The target is a VOC family protein from Alphaproteobacteria.

Target sequence: MTAGLGRLILYTHRLEATAAFYSRYFGYEVHRQDGDRIVELRPPASGAVLMLHPAAKGQRQGQSLVKLVFDVKDVEAFCAAAKADGLTFGPIHKAEGYLFANAKDPSGNSISVSSRAFAQGSEKAG

Starting nanobody, numbered sequentially along the chain: EVQLVESGGGLVQAGGFLRLSCELRGSISSIGYMAWFRQAPGKEREFVAGMGIHPHYAEFVKGRFTISRDNAKSTVYLQMSSLKPEDTAIYFCARLNPAATTFKLEDFDYWGRGTQVTVSS

Predicted structure:
């Protein structure tokens, strides 16, 4: 019996702006339920649900050592399209066989787009 | 000056189809996030569909309407199918302020004049 990572909870003081961010730039569907303080962000294809929970009054944003990484085939094209829509990523970094770039969401969470998932994943024969 | 010009409205029978177009004209470097809103007589203006990188749809139109865009023509389209009498409204095209952090009505900085869609039973 196995368990998959199904959900991530993001505590936020900026619930509406953070939901709009993931919907706008990453295609998440925003779901709300009467009597529930949580907003669910459901991915457009596969991946974990992001759950936005109101932060406690004393909880500070941007303190997590966790980064949310979004898999894209073409980092340069994604960053250009995002910039046209209002989101500027930091510099595009070149790694071994893939590119990535970093930004923050409205709650101060670290995110990146990365082509690592689409890199030539095969090692050389041997 | 920036203008949003809607076209494609008209009278159609229930179950019918219409394709609305919204062309962005003027000195602006990208079309950005563009959306369709509608307003029926006596009702508030409501979001129908929007598109930047990704399309977004109001729940009441999912499965019936499709938003798309042609960046070369600076145009956003709303393909409307399975139309119902309750879809009768003026349909407005709007552009989201690039600096906006939400999709509230006040976050849209340019609006078209609207195009009438009338669905008869």
């Amino acid at each position: 019996m196995t368990a998959g990572l199904g959900r991530l909870i993001l505590y936020t003081h900026r619930l509406e702006a953070t939901a709009a961010f993931y919907s706008r730039y990453f295609g998440y569907e925003v779901h709300r339920q009467d009597g529930d303080r949580i907003v669910e962000l459901r991915p457009p294809a596969s991946g974990a649900v992001l759950m936005l929970h109101p932060a406690a009054k004393g909880q500070r944003q941007g303190q997590s050592l966790v980064k949310l990484v979004f898999d894209v085939k073409d980092v340069e094209a994604f960053c250009a399209a995002a910039k046209a829509d209002g989101l500027t990523f930091g510099p595009i970094h070149k790694a071994e066989g893939y590119l990535f770039a970093n930004a923050k969401d409205p709650s101060g969470n670290s995110i990146s787009v990365s082509s690592r998932a689409f890199a030539q994943g095969s090692e050389k024969a041997g | 000056e920036v203008q949003l010009v809607e076209s494609g409205g008209g009278l159609v029978q229930a179950g019918g189809f219409l394709r609305l177009s919204c062309e962005l004209r003027g000195s602006i470097s990208s079309i950005g996030y563009m959306a369709w809103f509608r307003q029926a007589p006596g009702k508030e203006r409501e979001f129908v569909a929007g598109m930047g990188i990704h399309p977004h749809y109001a729940e009441f139109v999912k499965g019936r309407f499709t938003i798309s865009r042609d960046n070369a023509k600076s145009t956003v389209y709303l393909q409307m199918s399975s139309l119902k009498p309750e879809d009768t409204a003026i349909y407005f095209c709007a552009r989201l302020n690039p600096a906006a952090t939400t999709f509230k009505l006040e976050d849209f900085d340019y609006w078209g004049r609207g195009t009438q869609v009338t669905v008869s039973s």

All structures and binding effects described here are computed predictions, not experimental measurements.

## Mutant 1: S30D and G32Y

In the binder's CDR1, S30 rests against target A84 and hydrogen-bonds to its backbone, while G32 grazes target A84 and D85. What do S30D and G32Y do together?

They are expected to reduce affinity sharply, so the starting design remains the running best. The mutant cannot be placed reliably on the target, leaving its contacts unknown. Aspartate lacks serine's hydrogen-bond donor and tyrosine needs far more room than glycine, so either could be responsible.

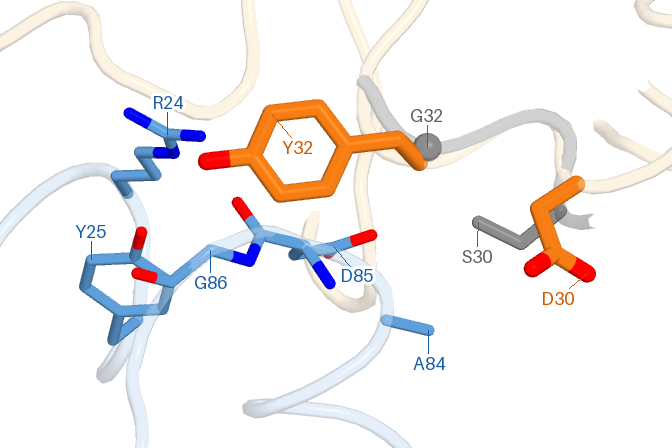
S30D and G32Y are overlaid on the earlier pose, with old side chains gray, new ones orange, and target R24, Y25, A84, D85 and G86 blue. These views use one predicted model apiece and draw its polar contacts as dashes; the discussion ignores those that don't recur across predictions.

## Mutant 2: P98K and T101E

In CDR3, the backbone of P98 hydrogen-bonds to target R24, and T101 brushes target R14, A17 and A20. How does the binder fare with P98K and T101E?

The modelled interaction gets stronger, and both substitutions enter the running best. Binder K98 hydrogen-bonds to the backbone of target A84, and binder E101 forms a salt bridge with target R14. Lysine's reach and glutamate's complementary charge may both help, but their shares cannot be separated.

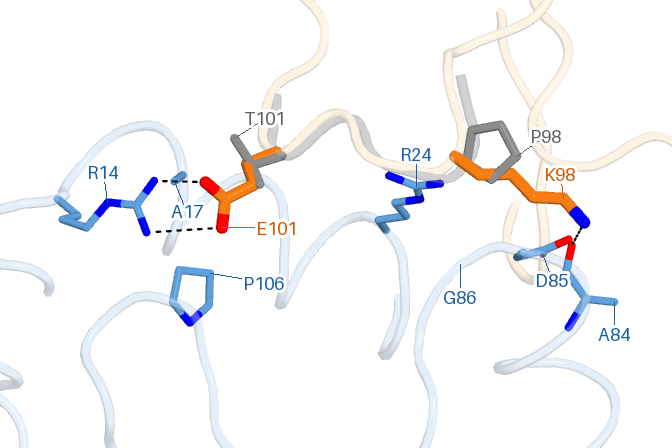
P98K and T101E are shown with target R14, A17, R24 and A84.

## Mutant 3: F103Q

Binder F103, in CDR3, lies against A20 and R24 on a target helix. What follows from F103Q?

Predicted affinity falls, and F103 stays. Glutamine touches and hydrogen-bonds to target R24 but loses target A20. Elsewhere, binder Y33 and H56 gain contact with target R24, and binder I53 with target F78. Covering alanine's methyl group and arginine's hydrocarbon stem with a nonpolar ring is probably worth more than these additions.

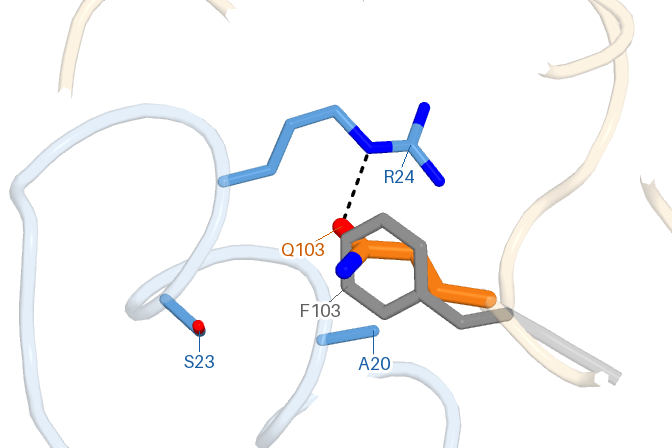
F103Q appears beside target A20, S23 and R24.

## Mutant 4: G32N

Binder G32 has only glancing contact with target A84 and D85. Does G32N make a difference?

The modelled interaction is essentially unchanged, so the running best keeps glycine. Asparagine skims the same residues, while binder S30 loses its hydrogen bond and packing with target A84. This suggests that the S30 contact is not essential.

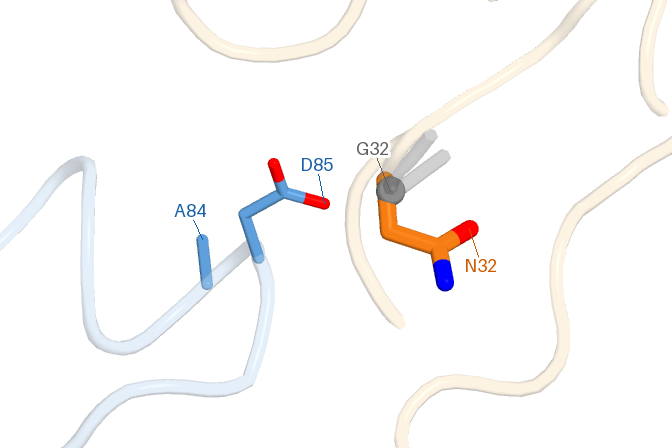
G32N is drawn with target A84 and D85.

## Mutant 5: H54Y and F103Y

In CDR2, H54 lies along target Y25, F26 and G27, hydrogen-bonding to the backbones of Y25 and G27. Binder F103 covers target A20 and R24. What happens with H54Y and F103Y?

The pair is expected to reduce affinity and is dropped. Both tyrosines keep the packing partners of the old rings, but binder Y54 makes no hydrogen bonds to the target backbone. Losing the ring nitrogens is a plausible cause, although the added hydroxyl at binder position 103 may also carry a cost.

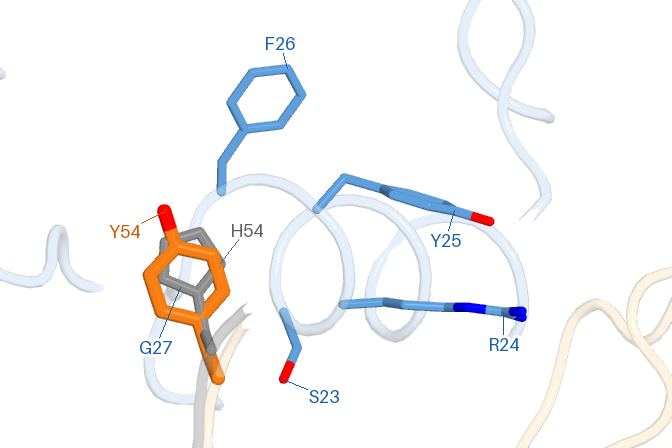
H54Y is shown near target Y25, F26 and G27.

## Mutant 6: H54W

Binder H54 combines ring packing with hydrogen bonds along target Y25 to G27. What does H54W do on its own?

It is expected to enhance affinity, and W54 is carried forward. Tryptophan keeps the packing and the bond to the target Y25 backbone, and extends to target P44. The bond to target G27 goes, as does the packing of binder S30 against target A84. The indole probably compensates by covering more surface while still offering an NH donor.

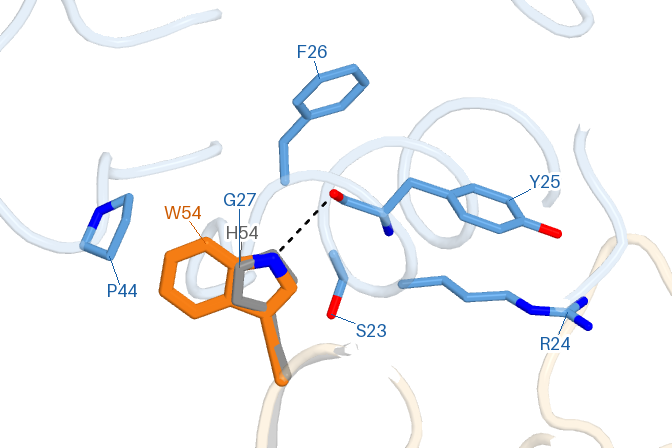
H54W appears with target Y25, F26, G27 and P44.

## Mutant 7: S30G and I53D

Binder S30 hydrogen-bonds to the target A84 backbone, and I53 in CDR2 nestles among target Y25, A81 and A82. How do S30G and I53D affect the complex?

The modelled interaction gets much weaker, and neither is kept. No dependable binding geometry emerges. Putting a carboxylate into a nonpolar patch near acidic target D85 is likely to be costly, though removing the serine could contribute.

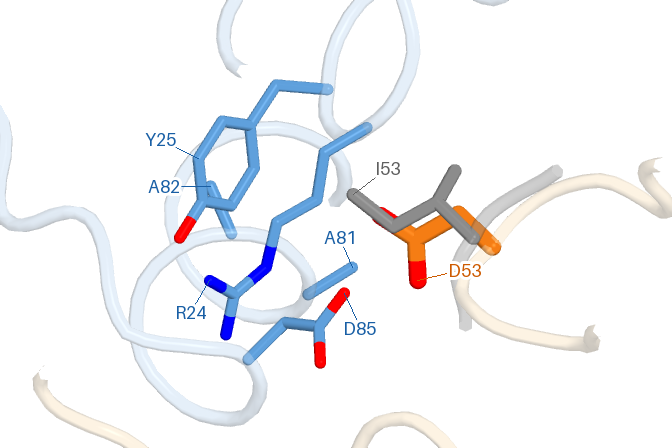
I53D is overlaid on the earlier pose among target Y25, A81, A82 and D85.

## Mutant 8: W54H and K98P

Binder W54 spans target Y25, F26, G27 and P44 and bonds to the Y25 backbone, while binder K98 bonds to the target A84 backbone. What if W54H and K98P restore the starting residues?

Affinity is predicted to drop, so the running best stands. Histidine regains the bond to target G27 but loses target P44, and proline only brushes target R24, D85 and G86. The result agrees with mutant 6, so it does not establish a separate benefit for binder K98.

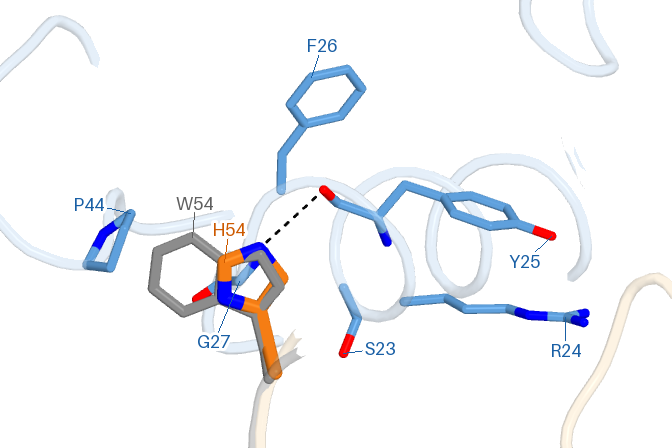
W54H is drawn beside target Y25, F26, G27 and P44.

## Mutant 9: W54F and F103R

Binder W54 hydrogen-bonds to target Y25 and reaches target P44, while binder F103 sits over target A20 and R24. What is the effect of W54F with F103R?

A large loss of affinity is expected, and both are discarded. Binder F54 still meets target Y25, F26 and G27, but lacks the hydrogen bond and the P44 contact. Binder R103 trades its packing for a hydrogen bond to target S23, and its charge may be unwelcome beside target R24. Losses at both sites could be adding up.

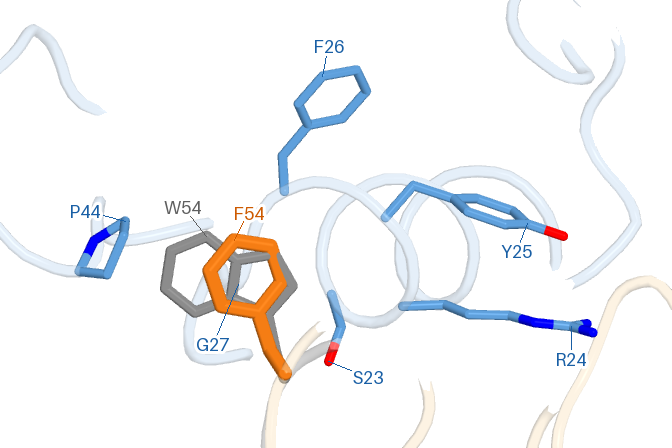
W54F is shown with target Y25, F26, G27 and P44.

## Mutant 10: G52L and I53K

In CDR2, G52 just reaches target D85, and neighbouring I53 contacts target Y25, A81 and A82. Where do G52L and I53K lead?

The modelled interaction becomes far weaker, leaving the running best as it is. Leucine leans on target R24 and D85, but lysine finds no lasting partner. Binder S30 and W54 lose their bonds to the target backbone, although the binder K98 backbone gains one to target R24. As with I53D, a charge seems poorly suited to the nonpolar patch, and leucine may also displace the loop.

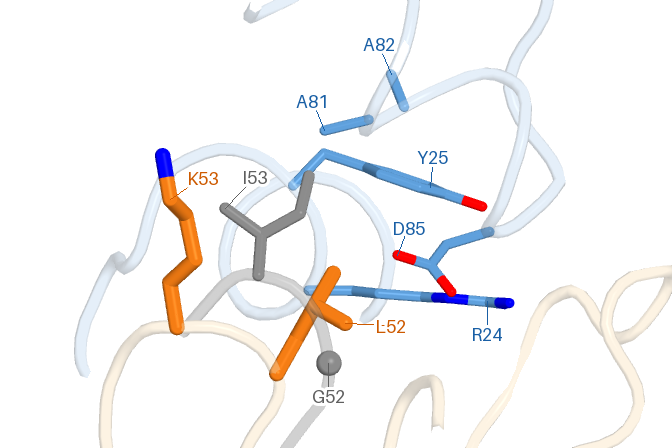
G52L and I53K appear among target R24, Y25, A81, A82 and D85.

## Mutant 11: G52N and F103Y

Binder G52 lies at the fringe of target D85, and binder F103 presses against target A20 and R24. How does G52N with F103Y compare?

Predicted affinity falls steeply, and the mutant is set aside. Its placement is too uncertain to assign contacts. F103Y also appears in mutant 5, where the loss is smaller, so suspicion falls on G52N, perhaps because the loop needs glycine's small size or flexibility.

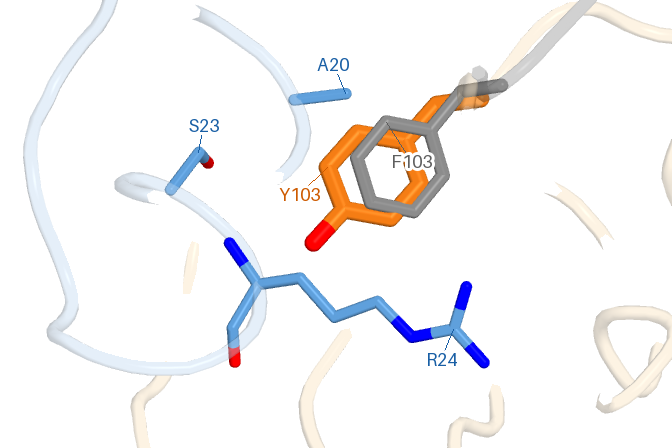
F103Y is drawn near target A20, S23 and R24.

## Mutant 12: I53M and P55T

Binder I53 occupies the patch formed by target Y25, A81 and A82, while P55, also in CDR2, has no persistent target contact. What comes of I53M and P55T?

Together they are expected to enhance affinity, and both join the running best. Methionine keeps isoleucine's partners, adds target F78 and D85, and hydrogen-bonds to D85 through its backbone. Its longer, flexible, nonpolar chain probably fills the patch more fully. Binder T55 makes no lasting contact, but could influence the loop's shape.

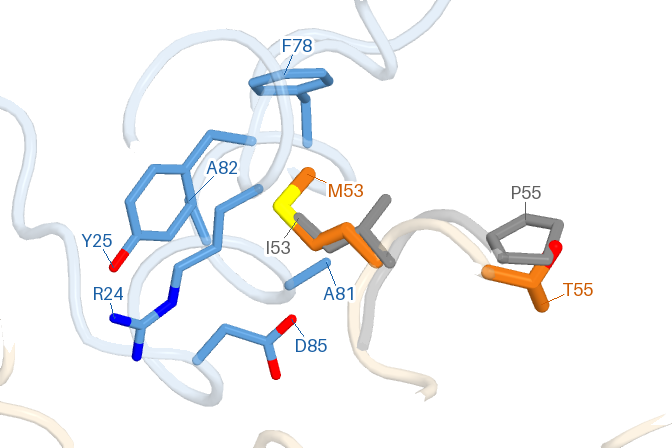
I53M and P55T are shown with target Y25, F78, A81, A82 and D85.

## Mutant 13: Y33R

Y33 in CDR1 makes only marginal contact with target D85. What does Y33R do beside this acidic residue?

The modelled interaction weakens greatly, so tyrosine stays. The complex has no trustworthy arrangement, and the old contacts do not explain so large a loss. The ring may support the binder's own loops.

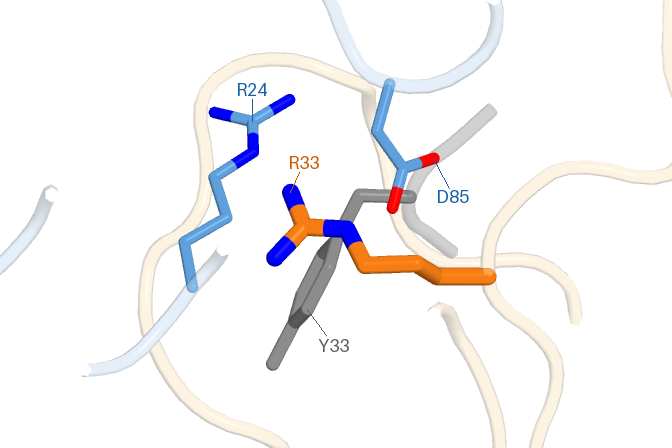
Y33R appears alongside target R24 and D85.

## Mutant 14: S30A and G52D

In the running best, S30 touches target A84 and bonds to its backbone, while G52 grazes target D85. What results from S30A and G52D?

These substitutions are expected to reduce affinity severely and are not retained. Again, the binder cannot be positioned with confidence. Alanine removes a hydroxyl, but mutant 4 loses that hydroxyl's bond at little predicted cost. Aspartate is the likelier cause, through crowding or repulsion from target D85.

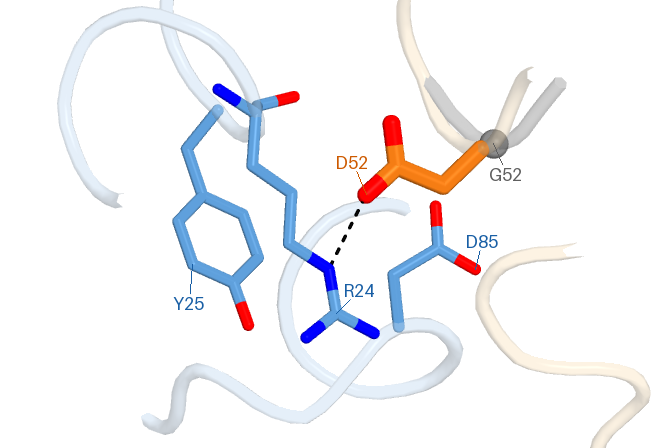
G52D is drawn with target R24, Y25 and D85.

## Mutant 15: S30K and A100K

Binder S30 engages target A84, and the backbone of A100 in CDR3 hydrogen-bonds to target R24. How does the interface respond to S30K and A100K?

The modelled interaction gets weaker, and neither lysine is adopted. Binder K30 has no stable partner, K100 keeps the backbone bond, and M53 loses its packing against target D85. The lysines form no salt bridges, and added positive charge near target R24 may be unfavorable.

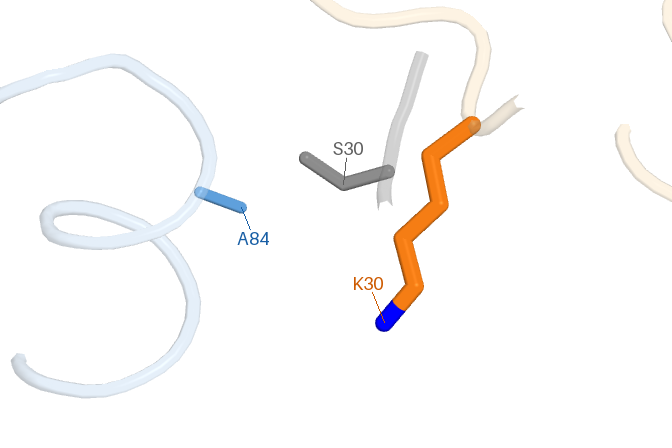
S30K is shown next to target A84.

## Mutant 16: A100G and E101T

Binder A100 bonds through its backbone to target R24, and binder E101 pairs with target R14. What do A100G and E101T change?

Lower affinity is predicted, and the running best holds. The salt bridge disappears, with threonine only skimming target A17, A20 and R24, and the binder G100 backbone bonds to target R14 instead of R24. Binder G32 and Y33 gain backbone bonds to target A84 and D85 respectively, and Y33 meets target R24. However, binder K98 loses its bond to target A84, and binder M53 its packing with target D85. The missing charge pair, a looser loop or both may outweigh the gains.

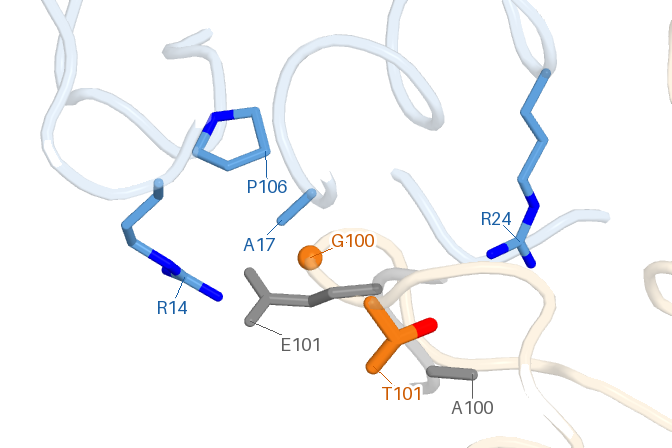
A100G and E101T appear with target R14, A17, R24 and P106.

## What the target favors

The best design overall is mutant 12, carrying I53M, H54W, P55T, P98K and T101E. Its interface is confidently modelled, and it is expected to bind far more strongly than the starting nanobody.

Final sequence: EVQLVESGGGLVQAGGFLRLSCELRGSISSIGYMAWFRQAPGKEREFVAGMGMWTHYAEFVKGRFTISRDNAKSTVYLQMSSLKPEDTAIYFCARLNKAAETFKLEDFDYWGRGTQVTVSS

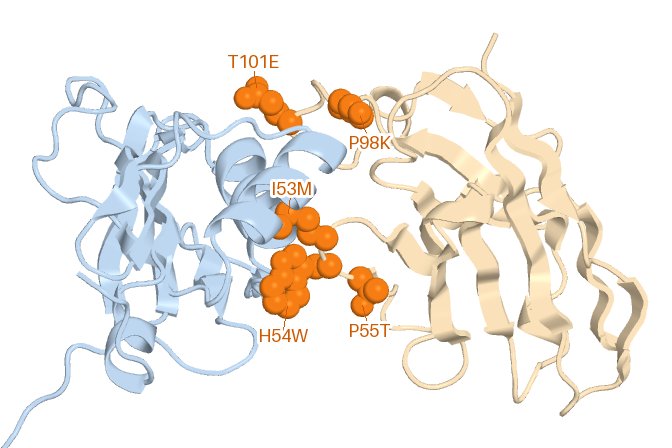
The whole final complex shows the target in pale blue and the binder in pale orange, with side chains that differ from the start as orange spheres.

The predictions favor a binder with a flexible nonpolar side chain at 53 against target Y25, F78, A81 and A82, a large aromatic hydrogen-bond donor at 54 along target Y25 to G27 and P44, and phenylalanine at 103 over target A20 and R24. Around these, they favor an acid at binder 101 facing target R14 together with lysine at binder 98 reaching target A84. Binder S30, H56 and T102 add contacts with target A84, S23 and E16 respectively, while binder L96 and A100 meet target R24.

The predictions disfavor glutamine at binder 103 and arginine at binder 33. On the less certain evidence of paired substitutions, they also argue against giving the binder a charge at 53, a ring without an NH at 54, other polar groups at 103, or anything larger than glycine at 52.